The difficulty with this site was that it offered a binder two unlike things at once. Charged side chains of both signs sat close to oily and aromatic ones, across neighbouring helices, a strand and loops. A binder had to pair its charges with the opposite charges on the target, and still cover the nonpolar surface between them.

The target was an anti-sigma factor antagonist from Chlorobiaceae, a member of a family of bacterial proteins that help control transcription by binding anti-sigma factors. The binder was a nanobody, numbered here sequentially along the chain shown. Every structure and every outcome below was computed, not measured, so each effect on binding is a prediction drawn from a model.

Target sequence: MIISENTFNNITVIALQGTLDARNAPQLKQFNSAGAAANSIVINLSEVDFLDSSGLGAIVSITRLKRSQGGDVILACMNDKVRNVFEITHVYKLFDIYDDVEAATLNAEKKQTSL

Starting nanobody sequence: QVQLVESGGGLVQAGGSLRLSCAASGNLSNIVGMGWYRQTPGSQRELVATIEARNRFDAGNTNYVDSVKGRFTISGDNAKNTVYLQMSSLKPEDTAVYYCNLEKKTSYGWIYKAYWGQGTQVTVSS

Predicted starting complex, target first:
Amino acid sequence: MIISENTFNNITVIALQGTLDARNAPQLKQFNSAGAAANSIVINLSEVDFLDSSGLGAIVSITRLKRSQGGDVILACMNDKVRNVFEITHVYKLFDIYDDVEAATLNAEKKQTSL
Amino acid sequence: QVQLVESGGGLVQAGGSLRLSCAASGNLSNIVGMGWYRQTPGSQRELVATIEARNRFDAGNTNYVDSVKGRFTISGDNAKNTVYLQMSSLKPEDTAVYYCNLEKKTSYGWIYKAYWGQGTQVTVSS
Repeated sequence: MIISENTFNNITVIALQGTLDARNAPQLKQFNSAGAAANSIVINLSEVDFLDSSGLGAIVSITRLKRSQGGDVILACMNDKVRNVFEITHVYKLFDIYDDVEAATLNAEKKQTSL
Repeated sequence: QVQLVESGGGLVQAGGSLRLSCAASGNLSNIVGMGWYRQTPGSQRELVATIEARNRFDAGNTNYVDSVKGRFTISGDNAKNTVYLQMSSLKPEDTAVYYCNLEKKTSYGWIYKAYWGQGTQVTVSS
């Protein structure tokens, strides 16, 4: 699994590529995203080909850590396979989820300007 | 599908006022928010003002970027399916293309879809 990081509108965007499963979940959990702990981030899922319960748990774990520090995690661009995992598990209830990365970053920016 | 049509942009001298309008049409169910964003060449779009949707275009909580607080007012009109941005005390720094944004939930009920207008140019001369 490849993890890349970019900044868009002062929002860190983490793009995941490949398979997010039990073999790769630790890589995501150990990833230390750039920026202040209180800033919201976007995870771009457009290049995720496979996601299982271990991969889903890694996303949830990072999100809970980020929220404990005053930030949030917004998700973007799920394919049909990833969407089905979120739907079946009801994990979608934990996130704001967009079909567009720019819209997701703008949602993250709104949360940072809302006091 | 939603269509957004912006109007009201133009050239204005510093200190002047403009009112931008964004007329929405199409499937307007499950709207969660509307807003105005702006972009200058070579930059990414930035937030100007947003409304949380309470009943379609009725304003709930509003939010403004600090640089426009006290000068710009966002509002909505359910009768016209329209969002407005009243801009006053305009400065040259407000020169940009202004984009209307509408967010709604998709038919799946938990993925947000954003719709954008084509933009309207605002130019503030000194």

In the starting model, the third binding loop (CDR3) did most of the work. The binder's Trp110 lay among the target's Met78, Arg83, Phe86, Glu87, Tyr92 and Ile97. The binder's Tyr112 ran alongside the target strand, sharing backbone hydrogen bonds with Ile97 and Asp99, while its Lys113 formed a salt bridge with the target's Asp99. The binder's Glu103 was hydrogen-bonded to the target's Tyr98. In CDR2, the binder's Thr50 touched the target's Lys110, and in the framework Tyr37 and Trp116 rested against the target's Leu106. This nanobody was the first parent sequence.

The first variant carried the mutation tyrosine 112 to methionine, which was predicted to spare affinity for the target, ranking about level with the parent sequence. The parent was kept. Position 112 is in CDR3, where the tyrosine had touched the target's Asp96 and Tyr98. Methionine kept the contact with Tyr98 and the backbone hydrogen bonds to Ile97 and Asp99, but lost the one with Asp96. The surviving backbone bonds, which do not depend on side-chain identity, may explain the small effect.

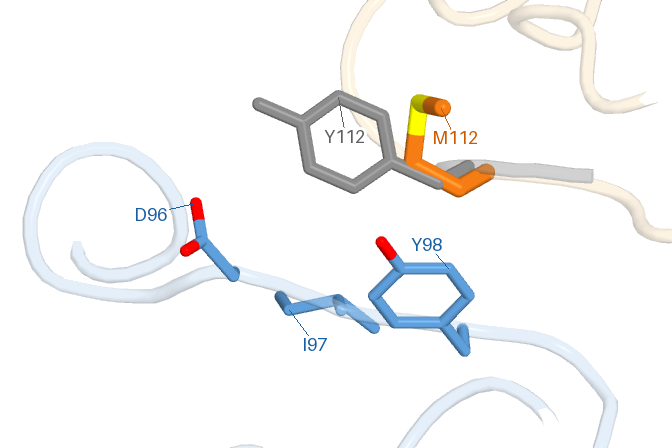
Tyrosine 112 to methionine, with the old side chain in gray, the new one in orange, and the target's Asp96, Ile97 and Tyr98 in blue. Only one of the repeated predictions is pictured each time, with dashes for its possible hydrogen bonds; the text follows the consensus of the predictions, so the two can differ.

Next, the binder was altered by threonine 50 to glutamate. Its modelled grip on the target was thereby tightened, and the variant became the new parent sequence. In CDR2, threonine had only rested against the target's Lys110, whereas glutamate formed a salt bridge with it. The likely reason is simple charge pairing, a negative side chain meeting a positive one. Two framework contacts near the target's Phe8 and Asn9 disappeared from the model without cancelling the gain.

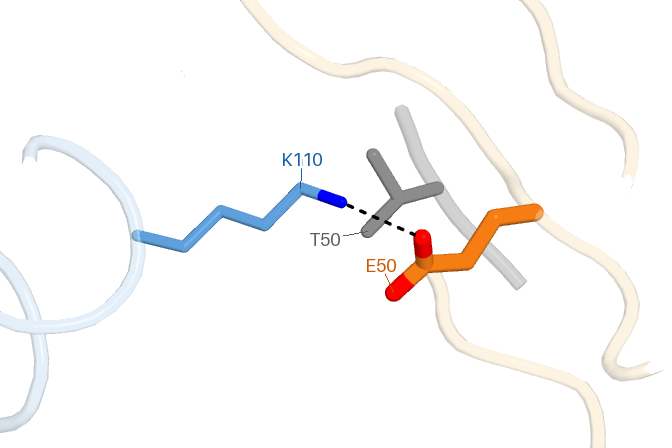
Threonine 50 to glutamate, shown beside the target's Lys110.

The tyrosine 112 to arginine variant's affinity for the target was estimated to be higher than that of the running best, so it was carried forward as the parent. The backbone bonds to the target's Ile97 and Asp99 stayed, as did the contact with Tyr98. What arginine added was a salt bridge to the target's Asp96, which tyrosine had only touched. Opposite charges probably contributed here.

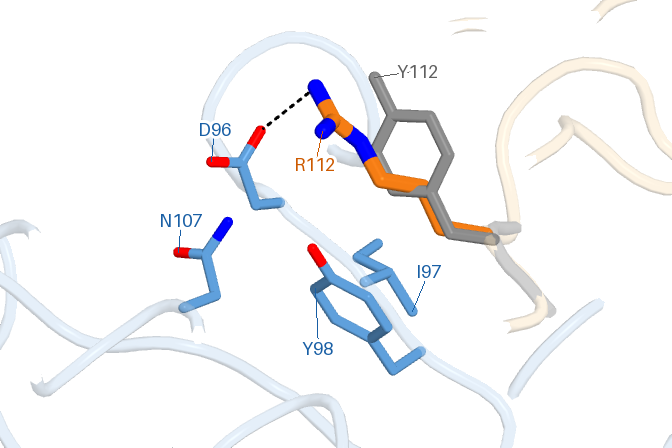
Tyrosine 112 to arginine, shown with the target's Asp96, Ile97, Tyr98 and Asn107.

Two mutations were then made together, glutamate 50 to tyrosine and isoleucine 111 to proline. The pair was predicted to compromise affinity for the target severely, and the parent sequence stayed in place. Glutamate 50 had held the target's Lys110 through a salt bridge, and the CDR3 residue Ile111 had lain against the target's Arg83, Tyr98 and Asp99. The model of the variant was too uncertain to say what replaced those contacts. Tyrosine carries no negative charge to offer the lysine, which may be part of the reason, but the two effects could not be separated.

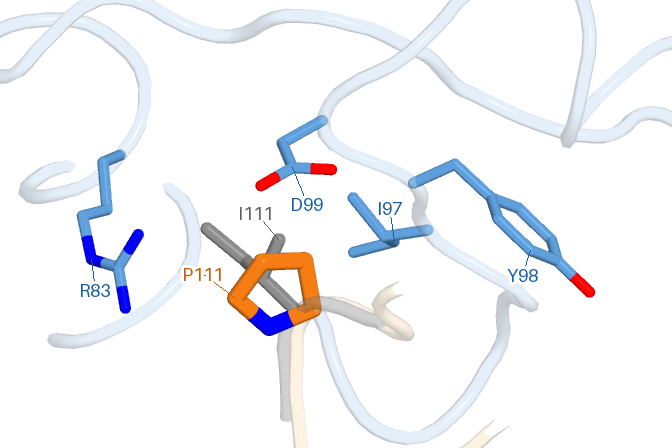
Isoleucine 111 to proline, shown with the target's Arg83, Ile97, Tyr98 and Asp99.

The binder was next altered by glutamate 50 to glutamine together with isoleucine 111 to leucine. Its grip on the target was thereby much loosened, according to the prediction, and the parent was retained. Glutamine still touched the target's Lys110 and hydrogen-bonded to it, but the salt bridge was gone. Leucine kept the target's Tyr98 and gained Ile97, while losing Arg83 and Asp99. Glutamine's lack of charge may have mattered, though the drop belonged to the pair and neither mutation could be blamed alone.

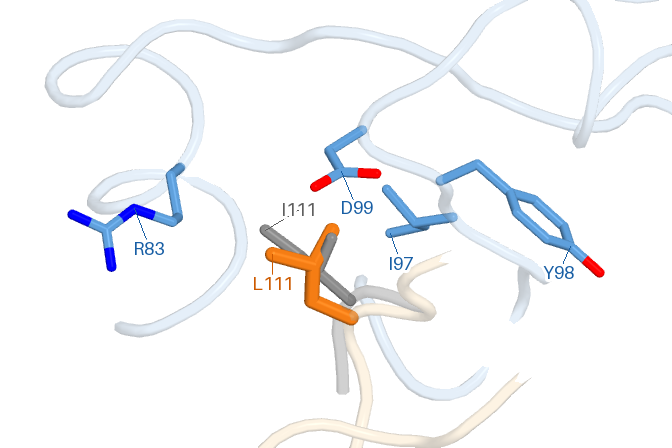
Isoleucine 111 to leucine, shown with the target's Arg83, Ile97, Tyr98 and Asp99.

The arginine 112 to phenylalanine variant's affinity for the target was estimated to be lower than that of the running best, and it was set aside. Phenylalanine touched the target's Asp96 and Tyr98 and preserved the backbone hydrogen bonds to Ile97 and Asp99. The salt bridge to Asp96 was what went missing. An uncharged ring cannot replace that attraction, which is the probable cause.

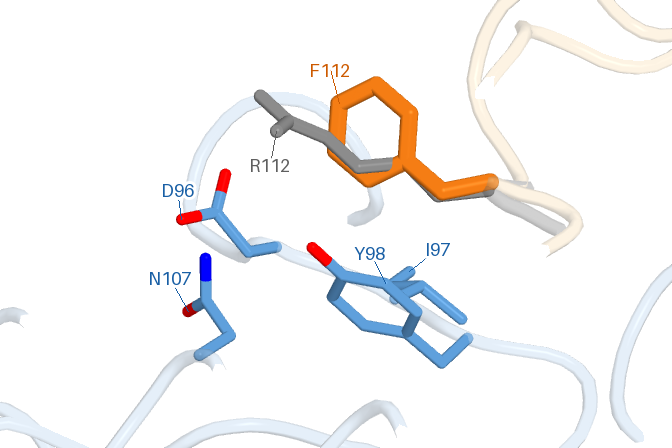
Arginine 112 to phenylalanine, shown with the target's Asp96, Ile97, Tyr98 and Asn107.

The glutamate 103 to arginine mutation was predicted to compromise affinity for the target badly, and the parent sequence was unchanged. Position 103 lies in CDR3, where the glutamate had both touched the target's Tyr98 and hydrogen-bonded to it. Arginine kept the touch and lost the bond. It also brought a positive charge close to the target's Lys110, and repulsion between like charges is a plausible reason for the size of the fall.

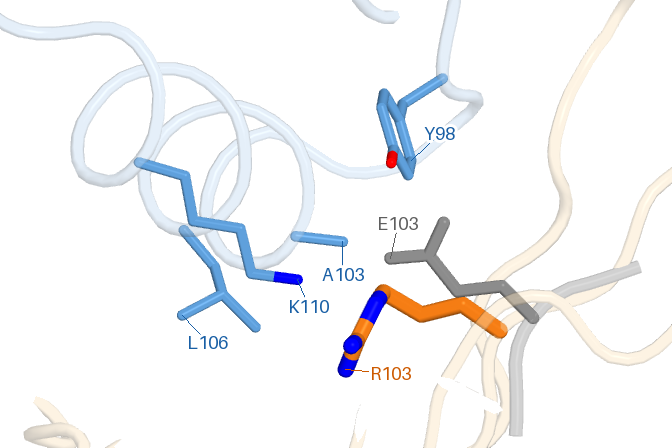
Glutamate 103 to arginine, shown with the target's Tyr98, Ala103, Leu106 and Lys110.

The binder was then altered by tyrosine 108 to valine and arginine 112 to leucine. Its grip on the target was thereby kept about as it was, by the model's estimate, and the parent stayed. Valine 108, in CDR3, still met the target's Arg83, as the tyrosine had. Leucine 112 gave up the salt bridge to the target's Asp96 but held the contact with Tyr98 and the backbone bonds. The contacts do not explain why losing that charge cost so little here. It is a caution against treating arginine 112 as indispensable.

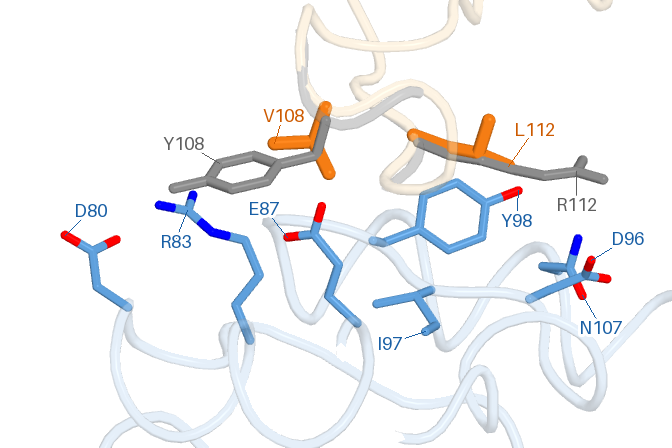
Tyrosine 108 to valine and arginine 112 to leucine, shown with the target's Asp80, Arg83, Glu87, Asp96, Ile97, Tyr98 and Asn107.

For the variant joining glutamate 103 to glutamine with tryptophan 110 to threonine, affinity for the target was estimated to be far lower than that of the running best. It was not adopted. Glutamine 103 reproduced the glutamate's hydrogen bond and contact with the target's Tyr98. Threonine 110 touched only the target's Glu87 and Tyr92, with a hydrogen bond to Glu87, where tryptophan had reached six residues. The loss of a large aromatic surface probably weighed heavily, although the two mutations were never tested apart.

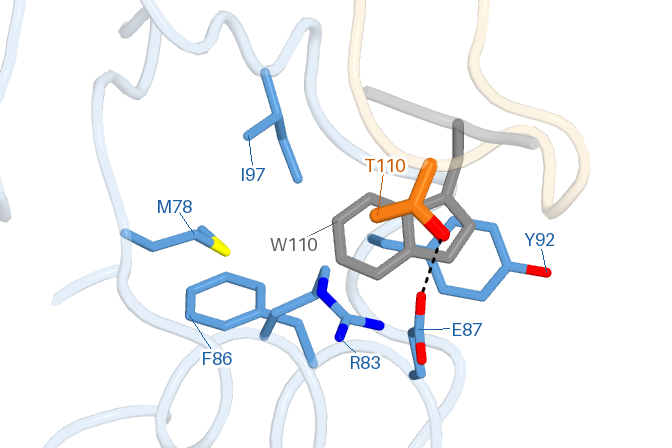
Tryptophan 110 to threonine, shown with the target's Met78, Arg83, Phe86, Glu87, Tyr92 and Ile97.

The combined mutations glutamate 50 to tyrosine and lysine 113 to proline were predicted to compromise affinity for the target greatly, leaving the parent sequence as it was. They removed two charged partners at once: glutamate 50 for the target's Lys110, and lysine 113, in CDR3, for the target's Asp99. Neither new side chain can form a salt bridge, a reasonable explanation for at least some of the loss. The variant's placement was not modelled reliably enough to list its new contacts.

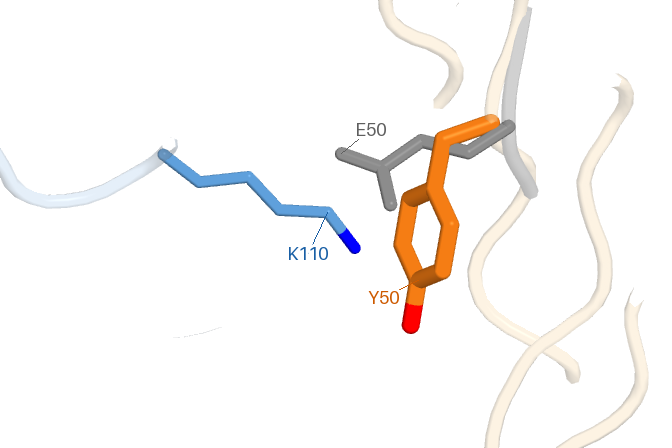
Glutamate 50 to tyrosine, with the variant laid onto the earlier design's pose beside the target's Lys110.

The binder was next altered by tryptophan 110 to aspartate and arginine 112 to glutamine. Its predicted grip on the target was thereby loosened by a wide margin, and the parent was kept. The first mutation put a small, negatively charged side chain where a broad aromatic one had sat near the target's Glu87, itself negative. The second removed the charge that had paired with the target's Asp96. The mismatch at 110 is a likely contributor, but the model gave no dependable view of the new interface and the pair was not split.

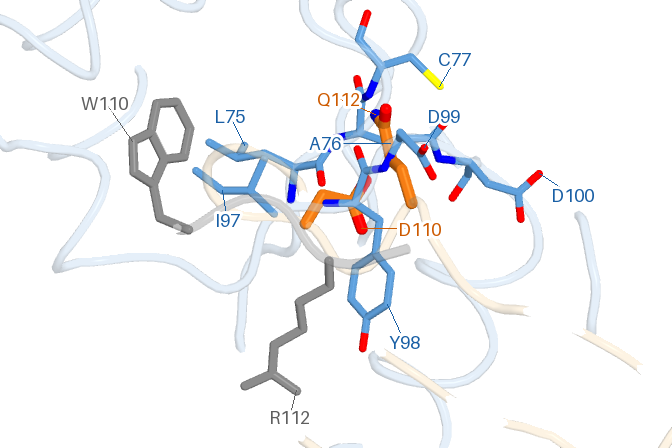
Tryptophan 110 to aspartate and arginine 112 to glutamine, with the variant laid onto the earlier design's pose near the target's Leu75, Ala76, Cys77, Ile97, Tyr98, Asp99 and Asp100.

With tryptophan 110 to tyrosine and isoleucine 111 to methionine, the variant's affinity for the target was estimated to be far lower than that of the running best, so the parent stood. Tyrosine 110 retained the target's Arg83, Glu87, Tyr92 and Ile97 and added a hydrogen bond to Glu87, though it no longer met Met78 or Phe86. Methionine 111 touched the target's Ile97 and Asp99 but left Arg83 and Tyr98. So many contacts survived that the list does not account for so large a fall.

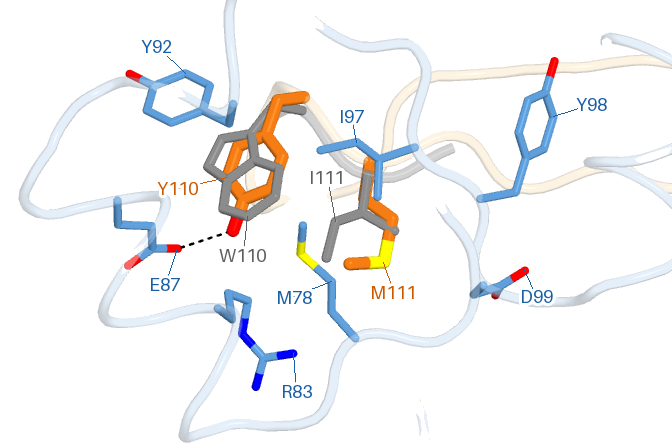
Tryptophan 110 to tyrosine and isoleucine 111 to methionine, shown with the target's Met78, Arg83, Glu87, Tyr92, Ile97, Tyr98 and Asp99.

The glutamate 50 to leucine mutation was predicted to compromise affinity for the target, and the parent sequence was retained. Leucine still lay against the target's Lys110, but the salt bridge had gone. Because this mutation was made alone, it gave a cleaner view of the position: contact without a negative charge appeared to be worth less than contact with one.

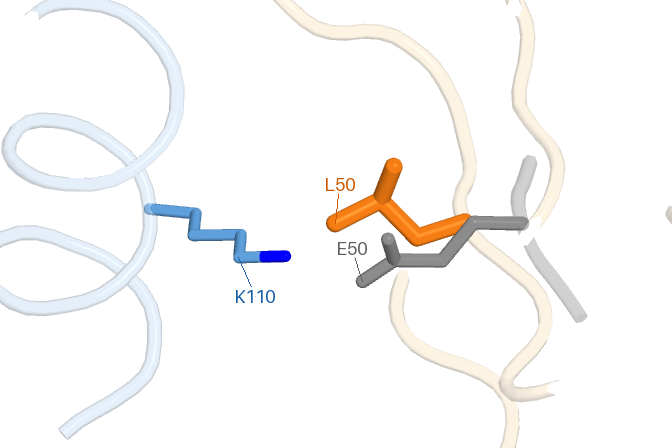
Glutamate 50 to leucine, shown beside the target's Lys110.

The binder was then altered by glutamate 103 to lysine and tryptophan 110 to tyrosine. Its grip on the target was thereby predicted to be much loosened, and the variant was dropped. Lysine 103 replaced a negative charge with a positive one in the neighbourhood of the target's Lys110, so repulsion may again have played a part. The modelled position of the variant was too doubtful to show which contacts remained, and the share owed to tyrosine 110 is unknown.

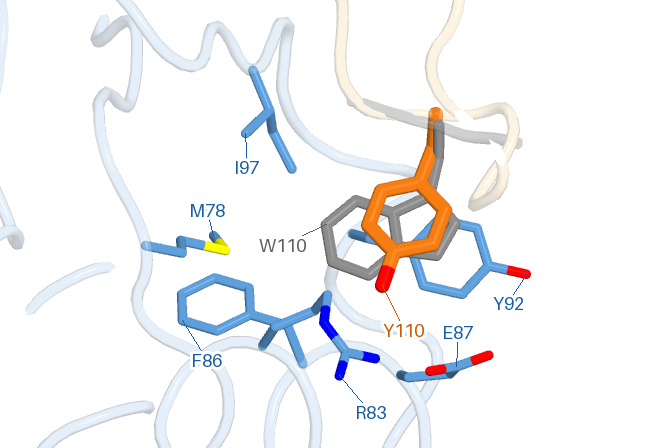
Tryptophan 110 to tyrosine, shown with the target's Met78, Arg83, Phe86, Glu87, Tyr92 and Ile97.

For the variant with glutamate 50 to aspartate and tryptophan 110 to tyrosine, affinity for the target was estimated to be higher than that of the running best, and it became the new parent sequence. Aspartate 50 kept both the contact and the salt bridge with the target's Lys110, as its matching charge would allow. Tyrosine 110 touched the target's Glu87, Tyr92 and Ile97 and hydrogen-bonded to Glu87, giving up Met78, Arg83 and Phe86. The contacts do not show why the pair improved on its parent, or which mutation deserves the credit.

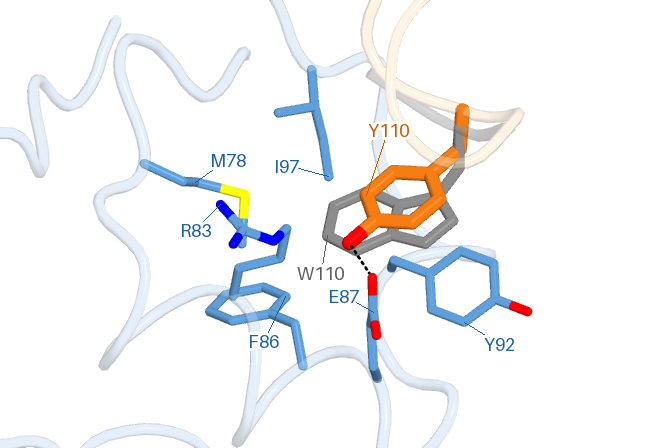
Tryptophan 110 to tyrosine, shown with the target's Met78, Arg83, Phe86, Glu87, Tyr92 and Ile97.

The joint mutations lysine 113 to histidine and alanine 114 to leucine were predicted to boost affinity for the target, and they were carried forward. Histidine 113 still touched the target's Asp99, with a hydrogen bond in place of lysine's salt bridge. Alanine 114, also in CDR3, had made only marginal contact with the target's Ala103, while leucine lay firmly against it. The larger nonpolar side chain may have helped, but the two mutations were not separated.

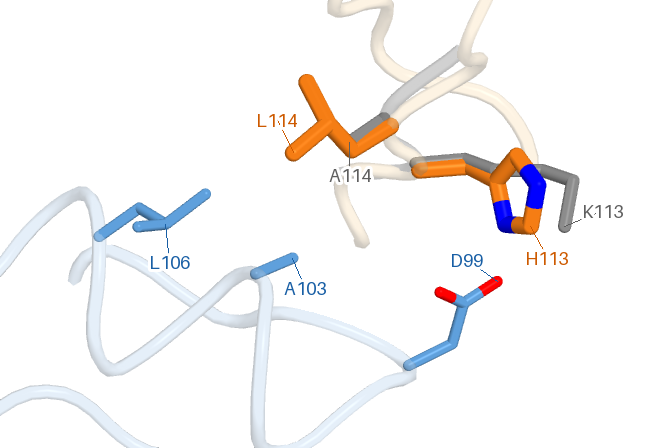
Lysine 113 to histidine and alanine 114 to leucine, shown with the target's Asp99, Ala103 and Leu106.

That last variant was the best overall, and was predicted to bind far better than the starting nanobody. It differed from the start by aspartate 50, tyrosine 110, arginine 112, histidine 113 and leucine 114, and its interface was modelled with confidence.

Final nanobody sequence: QVQLVESGGGLVQAGGSLRLSCAASGNLSNIVGMGWYRQTPGSQRELVADIEARNRFDAGNTNYVDSVKGRFTISGDNAKNTVYLQMSSLKPEDTAVYYCNLEKKTSYGYIRHLYWGQGTQVTVSS

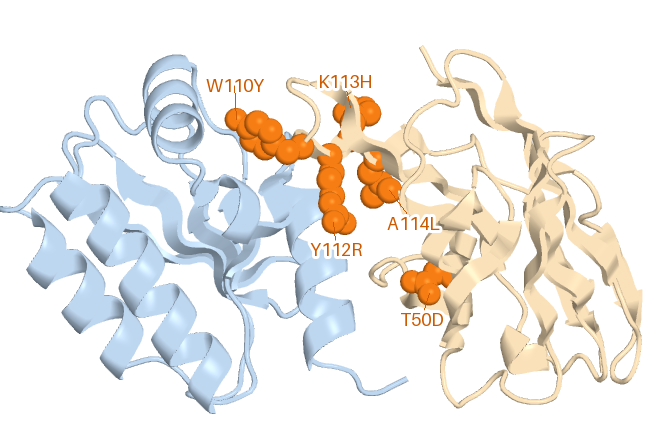
The whole final complex, with the target in pale blue, the binder in pale orange, and the side chains that differ from the start as orange spheres.

Taken together, the predictions favored a binder that answered this target's charges while keeping its nonpolar surface covered. Position 50 wanted a negative side chain for the target's Lys110: glutamate gained on its own, aspartate was kept as half of a pair, and every uncharged replacement for glutamate ranked lower, alone or in company. Position 103 was best left as glutamate, facing the target's Tyr98. Arginine there was costly by itself, and positive charge near Lys110 is best avoided.

Position 110 appeared to need an aromatic side chain among the target's Glu87, Tyr92 and Ile97. Threonine and aspartate appeared only in variants that fell far, while tyrosine did well or badly depending on its companions. Isoleucine 111 was safest untouched, since proline, leucine and methionine all came with large losses, though never alone. At 112, arginine suited the target's Asp96 and beat tyrosine and phenylalanine, yet leucine held level in a pair, so the preference is real but not strict in these models. At 113, a side chain able to hydrogen-bond or pair with the target's Asp99 looked sensible, and at 114 a larger nonpolar one against Ala103, both resting on paired evidence. Tyrosine 108 tolerated valine in a pair. The framework contacts of Tyr37 and Trp116 with the target's Leu106, and of Leu47 with Lys110, were never varied, so the predictions favor keeping them only by default.